Nanobody design against a Paracoccaceae DUF934 domain-containing protein

An arginine on one of the target's helices was the most distinctive residue of this site, meeting the starting nanobody through a salt bridge, a hydrogen bond and side-chain packing at once. The target was a DUF934 domain-containing protein from Paracoccaceae. All structures and binding outcomes described here were computed, not measured.

Target sequence: MPTLRDINGILEDAWTRLDEGADAPAGPAIYPFPGDVAGNDPALIGIHVSNDVDPEAVVPMFERVSLISVAFPAFTDGRGFSIARRLRALGYTGRLRAAGPVIADQFRYLLECGFDEVEVPDALAARQPQEQWARAADEVTLSYQRGYAGRSNILEARRAARDV

Starting nanobody sequence: QVQLQESGGGLVQAGGSLRLSCAASGSTSIFIWMDWDRQAPGKQRELVATIDSDGFTTYADSVKGRFTISRDNAKNTVYLQMNSLKPEDTAVYYCNAFESISPGGMEKYWGQGTQVTVSS

Predicted structure:
């Protein structure tokens, strides 16, 4: 079972990832993209996109979803970083998840590209203690630049929360 | 060892143009993306323009329509054409590059910077 984490640590994952053709649950679900999604409440709808998706093809979903999950088939595959940057540049402001065998050393780059959270297979997550992930998050040394990752990513939200 | 070297900065009057170059050495791979950032005195570093390996470009709102990023993959070089320069564009401009390499992960490389000064 995968481990979900953001900059604050491990999260309980309320989302159910669906295989193609699976019945939609009552709660929040992540649908394969491209494909039909059930219902029209964005709070209950997420999509999972491949690391070779055309990000412009995802734009029509921006107002229909509250979560986009981007595939990382291997930690050496960097295409998901570029997908994230392009989705944010195209105006996506919802939650953005990296899903796959990423490693703690990549976490700062994932956050800088606009990801809010990572979903890592449990076997790999078990080999990377929370301190490694926390250290990587603290190594975000570039000032968050407006217009680079959008206003609603987790870094921007944390800065806004501190100002209140 | 990858190194990035910026060039083309200088002093220019408002309304003028400059072309920055950033040459990468020590790598034979195509970078996932290459960026120009800038930092004015007392301000945070900000993204100016980016170009990814597919040629997709993104610009800061403050430079859209005036700046154009391009790359020459054969030379491992990225360019920033800066037109209609304003005093507000005065900054040190840095290039950076991101590559997916080696079994250990990702690397981000930074150049040393080149000064651009726009006089009114």
């Amino acid at each position: 079972m995968p481990t979900l984490r953001d900059i604050n640590g491990i999260l309980e994952d309320a989302w159910t990832r669906l295989d193609e053709g699976a019945d939609a649950p009552a709660g929040p679900a992540i649908y394969p993209f491209p494909g039909d999604v059930a219902g029209n409440d964005p709070a209950l709808i997420g999509i999972h996109v491949s690391n070779d998706v055309d990000p412009e093809a995802v734009v029509p979903m921006f107002e229909r979803v509250s979560l986009i999950s981007v595939a990382f088939p291997a930690f050496t595959d960097g295409r998901g970083f570029s997908i994230a940057r392009r989705l944010r540049a195209l105006g996506y402001t919802g939650r953005l998840r990296a899903a796959g065998p990423v490693i703690a050393d990549q976490f700062r780059y994932l956050l800088e590209c606009g990801f809010d959270e990572v979903e890592v297979p449990d076997a790999l997550a078990a080999r990377q203690p929370q301190e490694q992930w926390a250290r990587a998050a603290d190594e975000v040394t570039l000032s968050y630049q407006r217009g680079y990752a959008g206003r609603s990513n987790i870094l921007e939200a944390r800065r806004a929360a501190r100002d209140v | 060892q990858v190194q990035l070297q910026e060039s083309g900065g200088g002093l220019v009057q408002a309304g003028g143009s400059l072309r920055l170059s950033c040459a990468a050495s020590g790598s034979t791979s195509i970078f996932i993306w290459m960026d120009w950032d800038r930092q004015a005195p007392g301000k945070q570093r900000e993204l100016v323009a980016t170009i990814d390996s597919d040629g997709f470009t993104t610009y800061a709102d403050s430079v859209k329509g005036r700046f154009t990023i391009s790359r020459d993959n054969a030379k491992n070089t990225v360019y920033l054409q800066m037109n209609s320069l304003k005093p507000e564009d005065t900054a040190v401009y840095y290039c950076n590059a991101f590559e997916s390499i080696s079994p250990g992960g990702m690397e981000k490389y930074w150049g040393q910077g080149t000064q651009v000064t726009v006089s009114s």

Numbering runs sequentially along each chain and follows no antibody scheme. That arginine, the target's Arg85, paired with the binder's Asp35, hydrogen-bonded to its Thr50 and lay against its Trp33. In CDR2, Asp52 and Asp54 formed salt bridges with the target's Arg86. In CDR3, Phe98 and Met106 covered the target's Phe81 and Tyr109, while Lys108 paired with its Glu112. Each round mutated the incumbent, the best binder so far, and was judged against it.

Round 1 introduced W33F/T50Y, and predicted affinity rose. In CDR1, Phe33 kept the tryptophan's packing against the target's Arg85 and Cys113 but lost Phe81. In CDR2, Tyr50 replaced the threonine's hydrogen bond to Arg85 with bonds to the backbone of Arg85 and Arg86, and also rested on Arg85. An aromatic ring suits arginine's long, flat-tipped side chain, which may explain the gain, though neither mutation was tested alone. This variant became the incumbent.

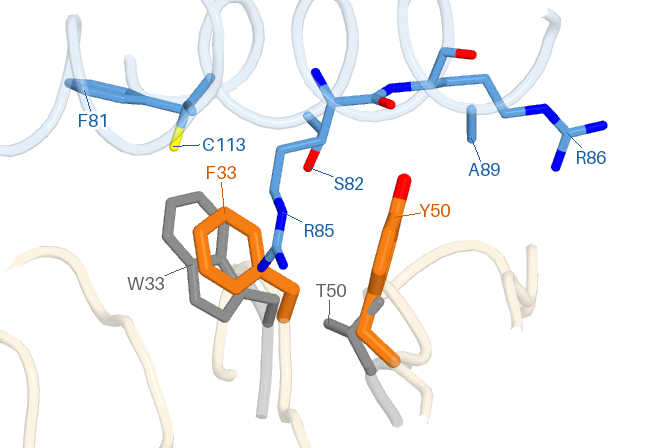
W33F/T50Y near the target's Phe81, Arg85, Arg86 and Cys113, with old side chains gray, new ones orange and target residues blue. Each close-up shows one of several predicted models, with close polar atoms joined by dashes; the description keeps to bonds found in a majority of the models.

In round 2, I32L/P103G scored below the incumbent. The pose shifted, and Leu32 in CDR1 lay on the target's Phe81, whereas the isoleucine had lain on Gly78. Gly103 in CDR3, like the proline, only grazed the target, and the binder's Met106 gained a backbone hydrogen bond to Tyr109. These contacts did not explain the decline.

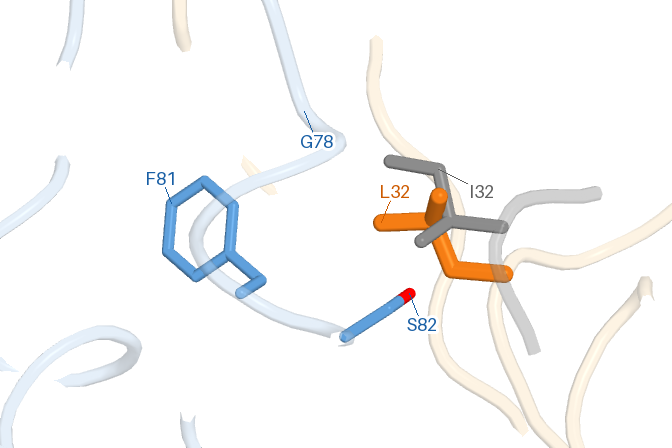
I32L beside the target's Gly78, Phe81 and Ser82.

F33Q/M106W, in round 3, was predicted to impair binding severely, and no reliable complex emerged. Phe33 had covered the target's Arg85 and Cys113, while the binder's Met106 had spanned Thr76, Phe81, Gln106 and Tyr109. Polar glutamine may have been a poor substitute for the ring, and rigid tryptophan may not have fitted where methionine could bend.

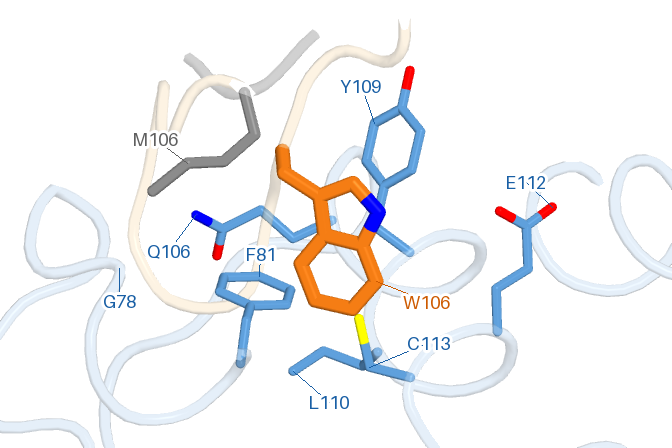
M106W laid onto the incumbent's pose, near the target's Phe81, Gln106 and Tyr109.

Round 4 tried I32F/F56Y, and predicted affinity fell sharply, leaving the pose uncertain. Ile32 had sat against the target's Gly78, and Phe56 in CDR2 against Arg86. A glycine lets a partner approach the helix closely, so a larger ring at position 32 may have crowded it, but the added hydroxyl at 56 could also have contributed.

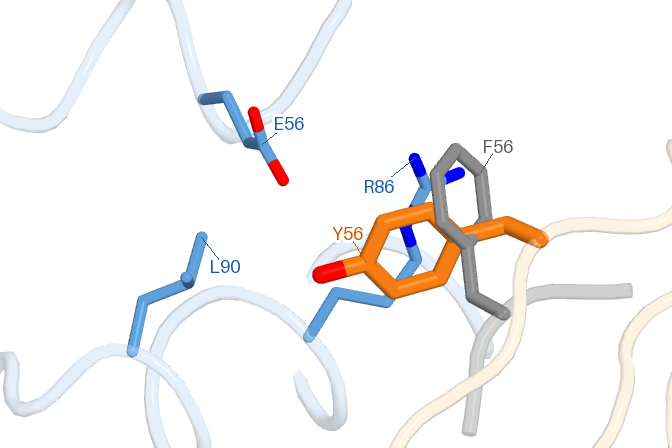
F56Y with the target's Glu56, Arg86 and Leu90.

With F33W/Y50L/E107Q in round 5, the design scored far below the incumbent and could not be placed with confidence. Tryptophan had been accommodated at position 33 in the starting design, and Glu107 in CDR3 only brushed the target's Tyr109. That made Y50L a plausible cause, since it removed both the ring on Arg85 and the hydroxyl available to bond with the target's backbone.

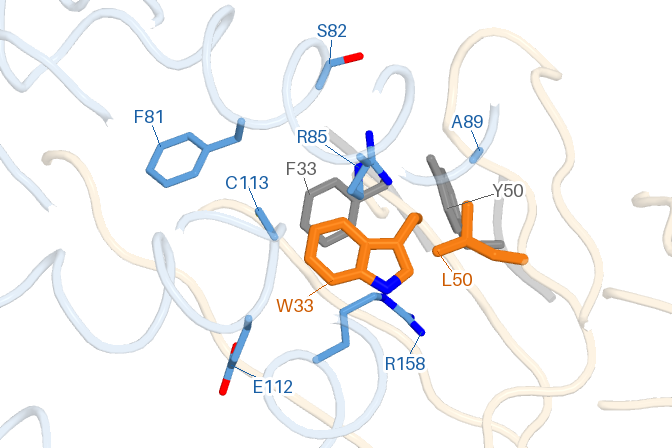
F33W/Y50L near the target's Phe81, Arg85, Ala89 and Cys113.

Round 6, Y50R/F56V/M106L, brought a large decrease in predicted affinity and no dependable pose. The replaced residues had contacted the target's Arg85, Arg86 and the Phe81/Tyr109 patch. Arginine at 50 would have put a positive charge beside two target arginines, a likely penalty, although three simultaneous changes left the cause open.

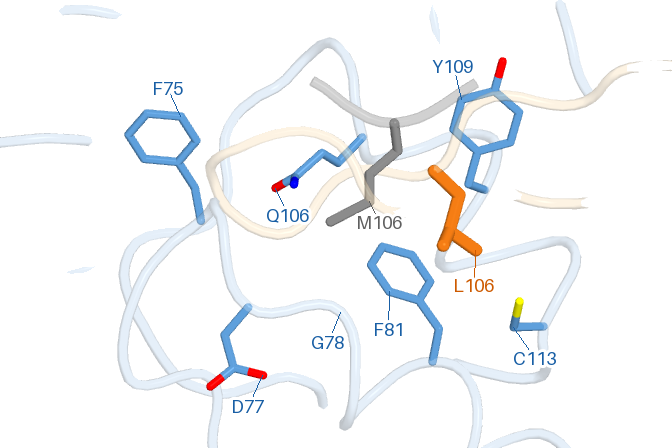
M106L superimposed on the incumbent's pose, among the target's Phe81, Gln106 and Tyr109.

In round 7, F98Y/M106L/E107D was predicted to weaken binding greatly, again without a credible complex. The binder's Phe98 and Met106 had shared the target's Phe81 and Tyr109, whereas Glu107 was peripheral. A hydroxyl at 98 and a shorter, branched chain at 106 may each have disturbed this hydrophobic packing. The round 1 design remained the incumbent.

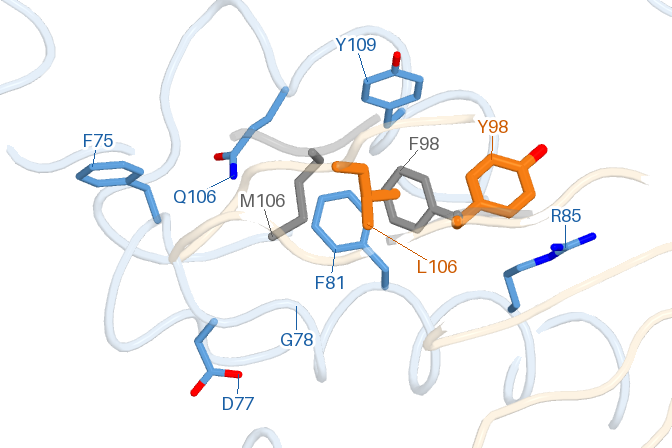
M106L/F98Y laid onto the incumbent's pose, near the target's Phe81, Arg85, Gln106 and Tyr109.

Round 8 combined F98L/S100M/P103G, all in CDR3, and was predicted to strengthen binding. Leu98 kept the target's Tyr109 but gave up Phe81. Ser100 had scarcely reached Thr76, whereas Met100 extended over Thr76, Gly78 and Phe81. Gly103 stayed marginal. As the pose shifted, the binder's Phe33 gained Ser82, its Gly104 formed a backbone hydrogen bond to the target's Gln106, and its Ile32 left Gly78.

The methionine plausibly filled underused space. P103G had also been part of the lower-scoring round 2 variant, so it gave no reliable benefit by itself. All three mutations were carried forward.

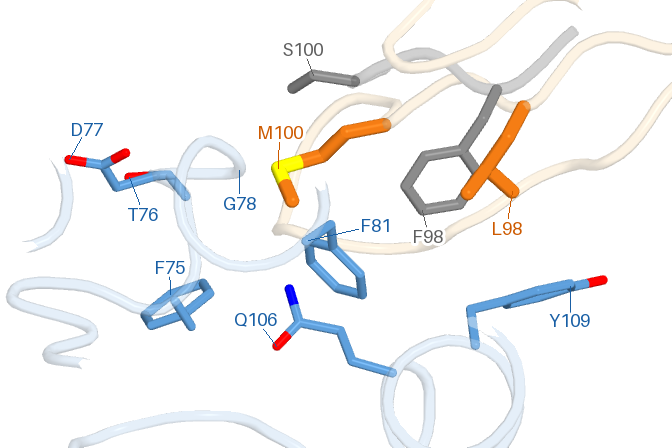
S100M/F98L against the target's Thr76, Gly78, Phe81 and Tyr109.

Predicted affinity increased with I30S/D52E/F56V in round 9. Position 30 in CDR1 made no lasting target contact before or after. Asp52 had by then only skimmed the target's Ser82 and Arg86, and the longer Glu52 hydrogen-bonded to Ser82, suggesting that the extra reach helped. Val56 still packed against Arg86, so no ring was needed there, while Met100 lost its contact with Phe81. This became the new incumbent, with the credit undivided among its mutations.

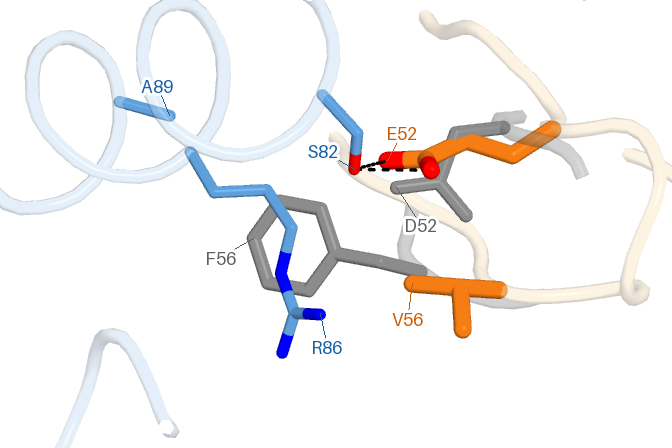
D52E/F56V beside the target's Ser82, Arg86 and Ala89.

Round 10 made F33M/K108R, which scored far below the incumbent and had no trustworthy pose. Phe33 had been lying across the target's Phe81, Ser82 and Arg85, and Lys108 had rested on Tyr109 while pairing with Glu112. The mutations preserved hydrophobicity and charge respectively, so shape, whether the flat ring or the slender lysine, probably mattered.

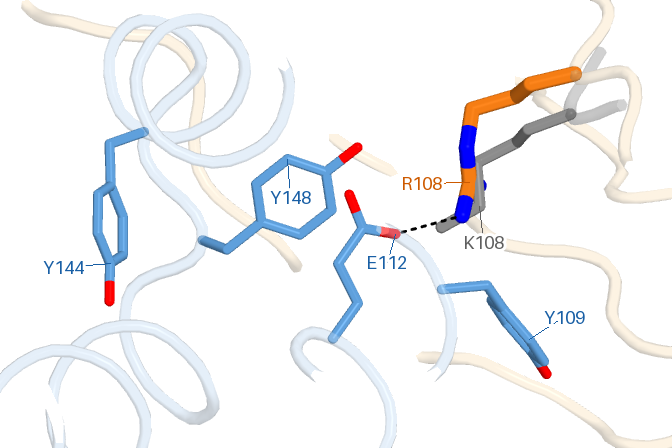
K108R near the target's Tyr109, Glu112, Tyr144 and Tyr148.

For F33E/D35M in round 11, predicted affinity fell steeply and the binding mode was unresolved. The pair removed both the ring against the target's Arg85 and the CDR1 aspartate that formed a salt bridge with it. Offering an acid from position 33 apparently could not replace that arrangement.

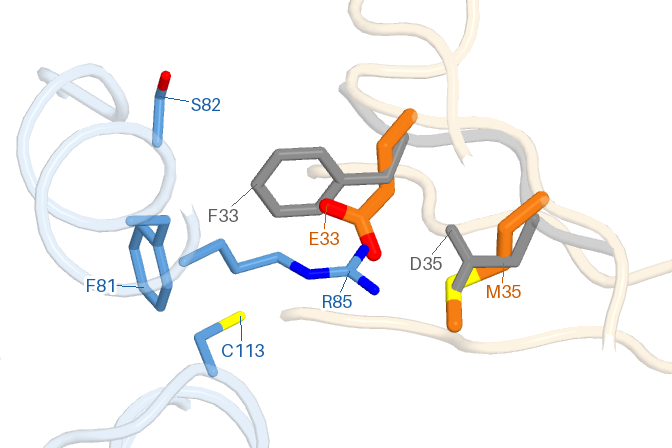
F33E/D35M placed on the incumbent's pose, near the target's Phe81, Ser82, Arg85 and Cys113.

Round 12 tested F33L/D35E/G104Y and was predicted to impair binding heavily, with no convincing complex. Leucine removed the ring at 33, and glutamate kept the charge facing the target's Arg85 but changed its reach. Tyrosine added bulk where Gly104 had brought the binder's backbone up to the target's Gln106. Any of these could have been responsible.

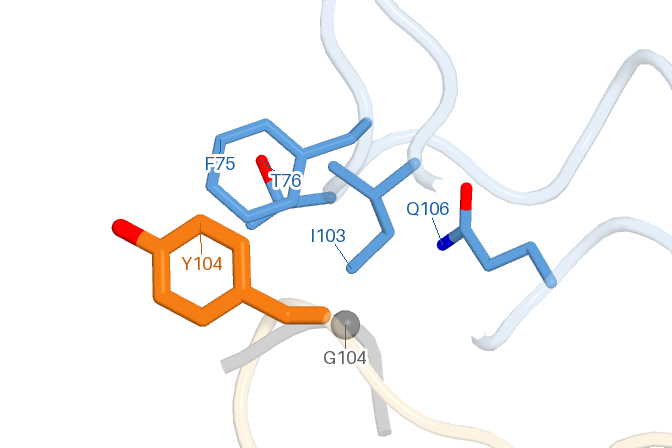
G104Y laid onto the incumbent's pose, near the target's Phe75, Thr76, Ile103 and Gln106.

Y50F/L98Y/S102R followed in round 13, with a large drop in predicted affinity and no settled pose. Tyr50 had packed on the target's Arg85 and Leu98 on Tyr109, while Ser102 in CDR3 made only slight contact with Thr76. As in round 7, tyrosine at 98 accompanied a collapse, hinting that a polar-tipped ring fitted poorly there, although the large, charged Arg102 was also suspect.

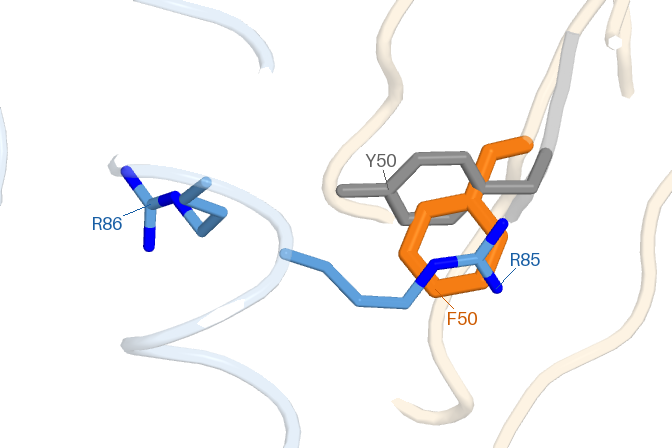
Y50F superimposed on the incumbent's pose, beside the target's Arg85 and Arg86.

In round 14, Y50K/E52Y/V56Y was predicted to weaken binding drastically, and the placement was again unreliable. These CDR2 positions had contacted the target's Arg85, Ser82 and Arg86 respectively. Adding a lysine while removing an acid probably made the loop less compatible with the arginines, and two new tyrosines may have crowded the helix.

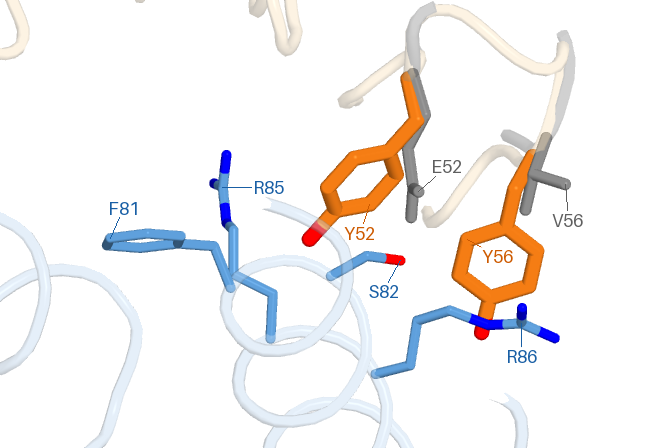
E52Y/V56Y laid onto the incumbent's pose, near the target's Phe81, Ser82, Arg85 and Arg86.

Round 15, Y50F/E107S, left predicted affinity essentially unchanged. Phe50 packed on the target's Arg85 as the tyrosine had, and Ser107, like the glutamate, just brushed Tyr109. The hydroxyl at 50 therefore seemed dispensable in this background, which pointed to the other two mutations in round 13. The incumbent was kept.

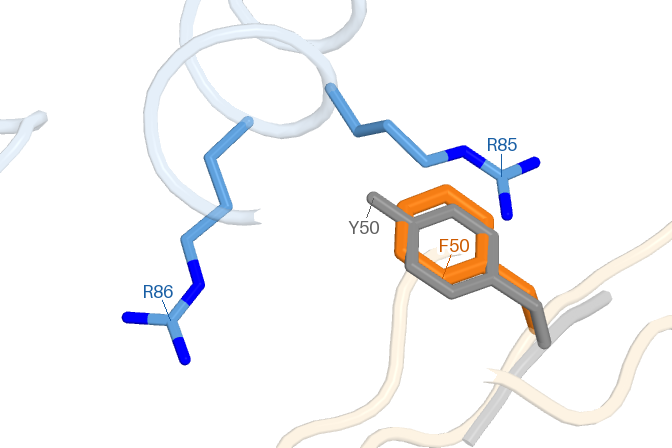
Y50F next to the target's Arg85 and Arg86.

S102V/E107Q, in round 16, scored about level with the incumbent and was not adopted. Val102 lost the serine's faint contact with the target's Thr76, Gln107 stayed at the edge of Tyr109, and the binder's Met100 regained Phe81. Both mutated positions appeared too peripheral for such modest changes to matter.

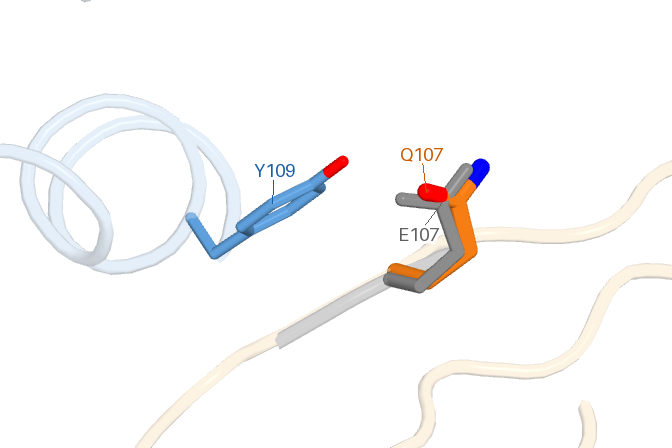
E107Q beside the target's Tyr109.

Round 17 restored three starting residues with F33W/V56F/M100S, and predicted affinity decreased greatly. In a shifted pose, Trp33 kept the target's Phe81 and Arg85 but exchanged Ser82 for Cys113, and Phe56 lay on Arg86 as the valine had. Ser100 lost the methionine's packing on Thr76 and Gly78, and the binder's Met106 lost the target's Gln106. Glu52 and Asp54 both gained salt bridges to Arg86, yet these did not rescue the design. The lost CDR3 packing may have mattered more, though the reversions were not separated.

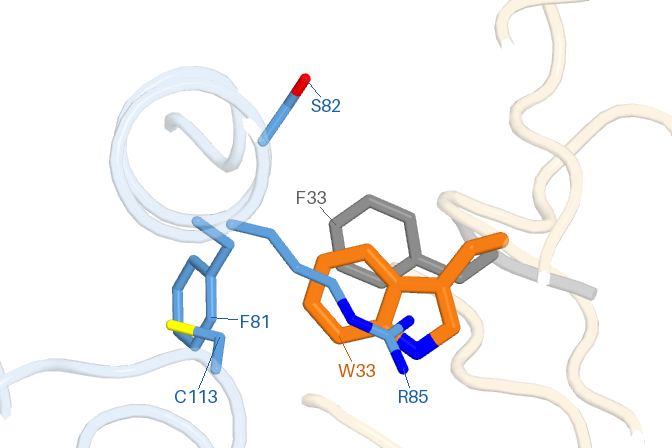
F33W near the target's Phe81, Ser82, Arg85 and Cys113.

The best design overall was the one from round 9. It carried I30S/W33F/T50Y/D52E/F56V/F98L/S100M/P103G, scored far above the start in predicted binding, and had a confidently modelled interface.

Final nanobody sequence: QVQLQESGGGLVQAGGSLRLSCAASGSTSSFIFMDWDRQAPGKQRELVAYIESDGVTTYADSVKGRFTISRDNAKNTVYLQMNSLKPEDTAVYYCNALEMISGGGMEKYWGQGTQVTVSS

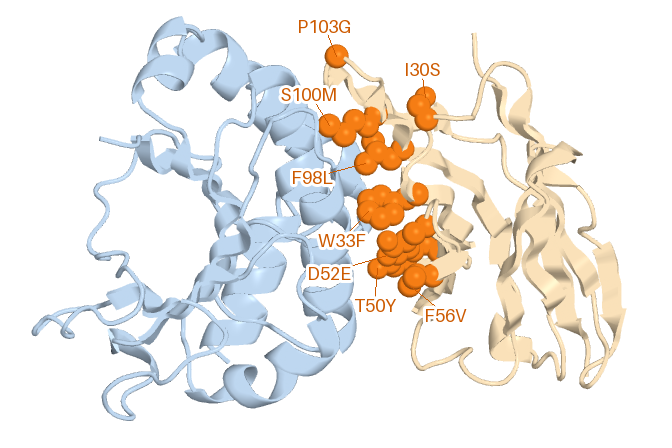
The whole final complex, with the target pale blue, the binder pale orange and the side chains that differ from the start as orange spheres.

Around the target's Arg85, the predictions favored two rings and an acid from the binder: phenylalanine at 33, tyrosine or phenylalanine at 50, and aspartate at 35. Glutamate at 52 reached Ser82, and valine at 56 sufficed against Arg86. Across the target's Thr76, Gly78, Phe81 and Tyr109, they favored aliphatic side chains, namely Ile32, Leu98, Met100 and Met106. The binder's Gly104 supplied a backbone hydrogen bond to the target's Gln106, and its Lys108 paired with Glu112. Positions 102 and 107 tolerated modest changes.

The predictions disfavored variants with a non-aromatic residue at 33, a positive charge or leucine at 50, tyrosine at 56 or 98, or a replacement for the binder's Met106. Because every round changed several residues, these were recurring associations and not isolated effects. Overall, the models preferred close packing around Arg85 and the Phe81/Tyr109 patch to extra salt bridges with Arg86.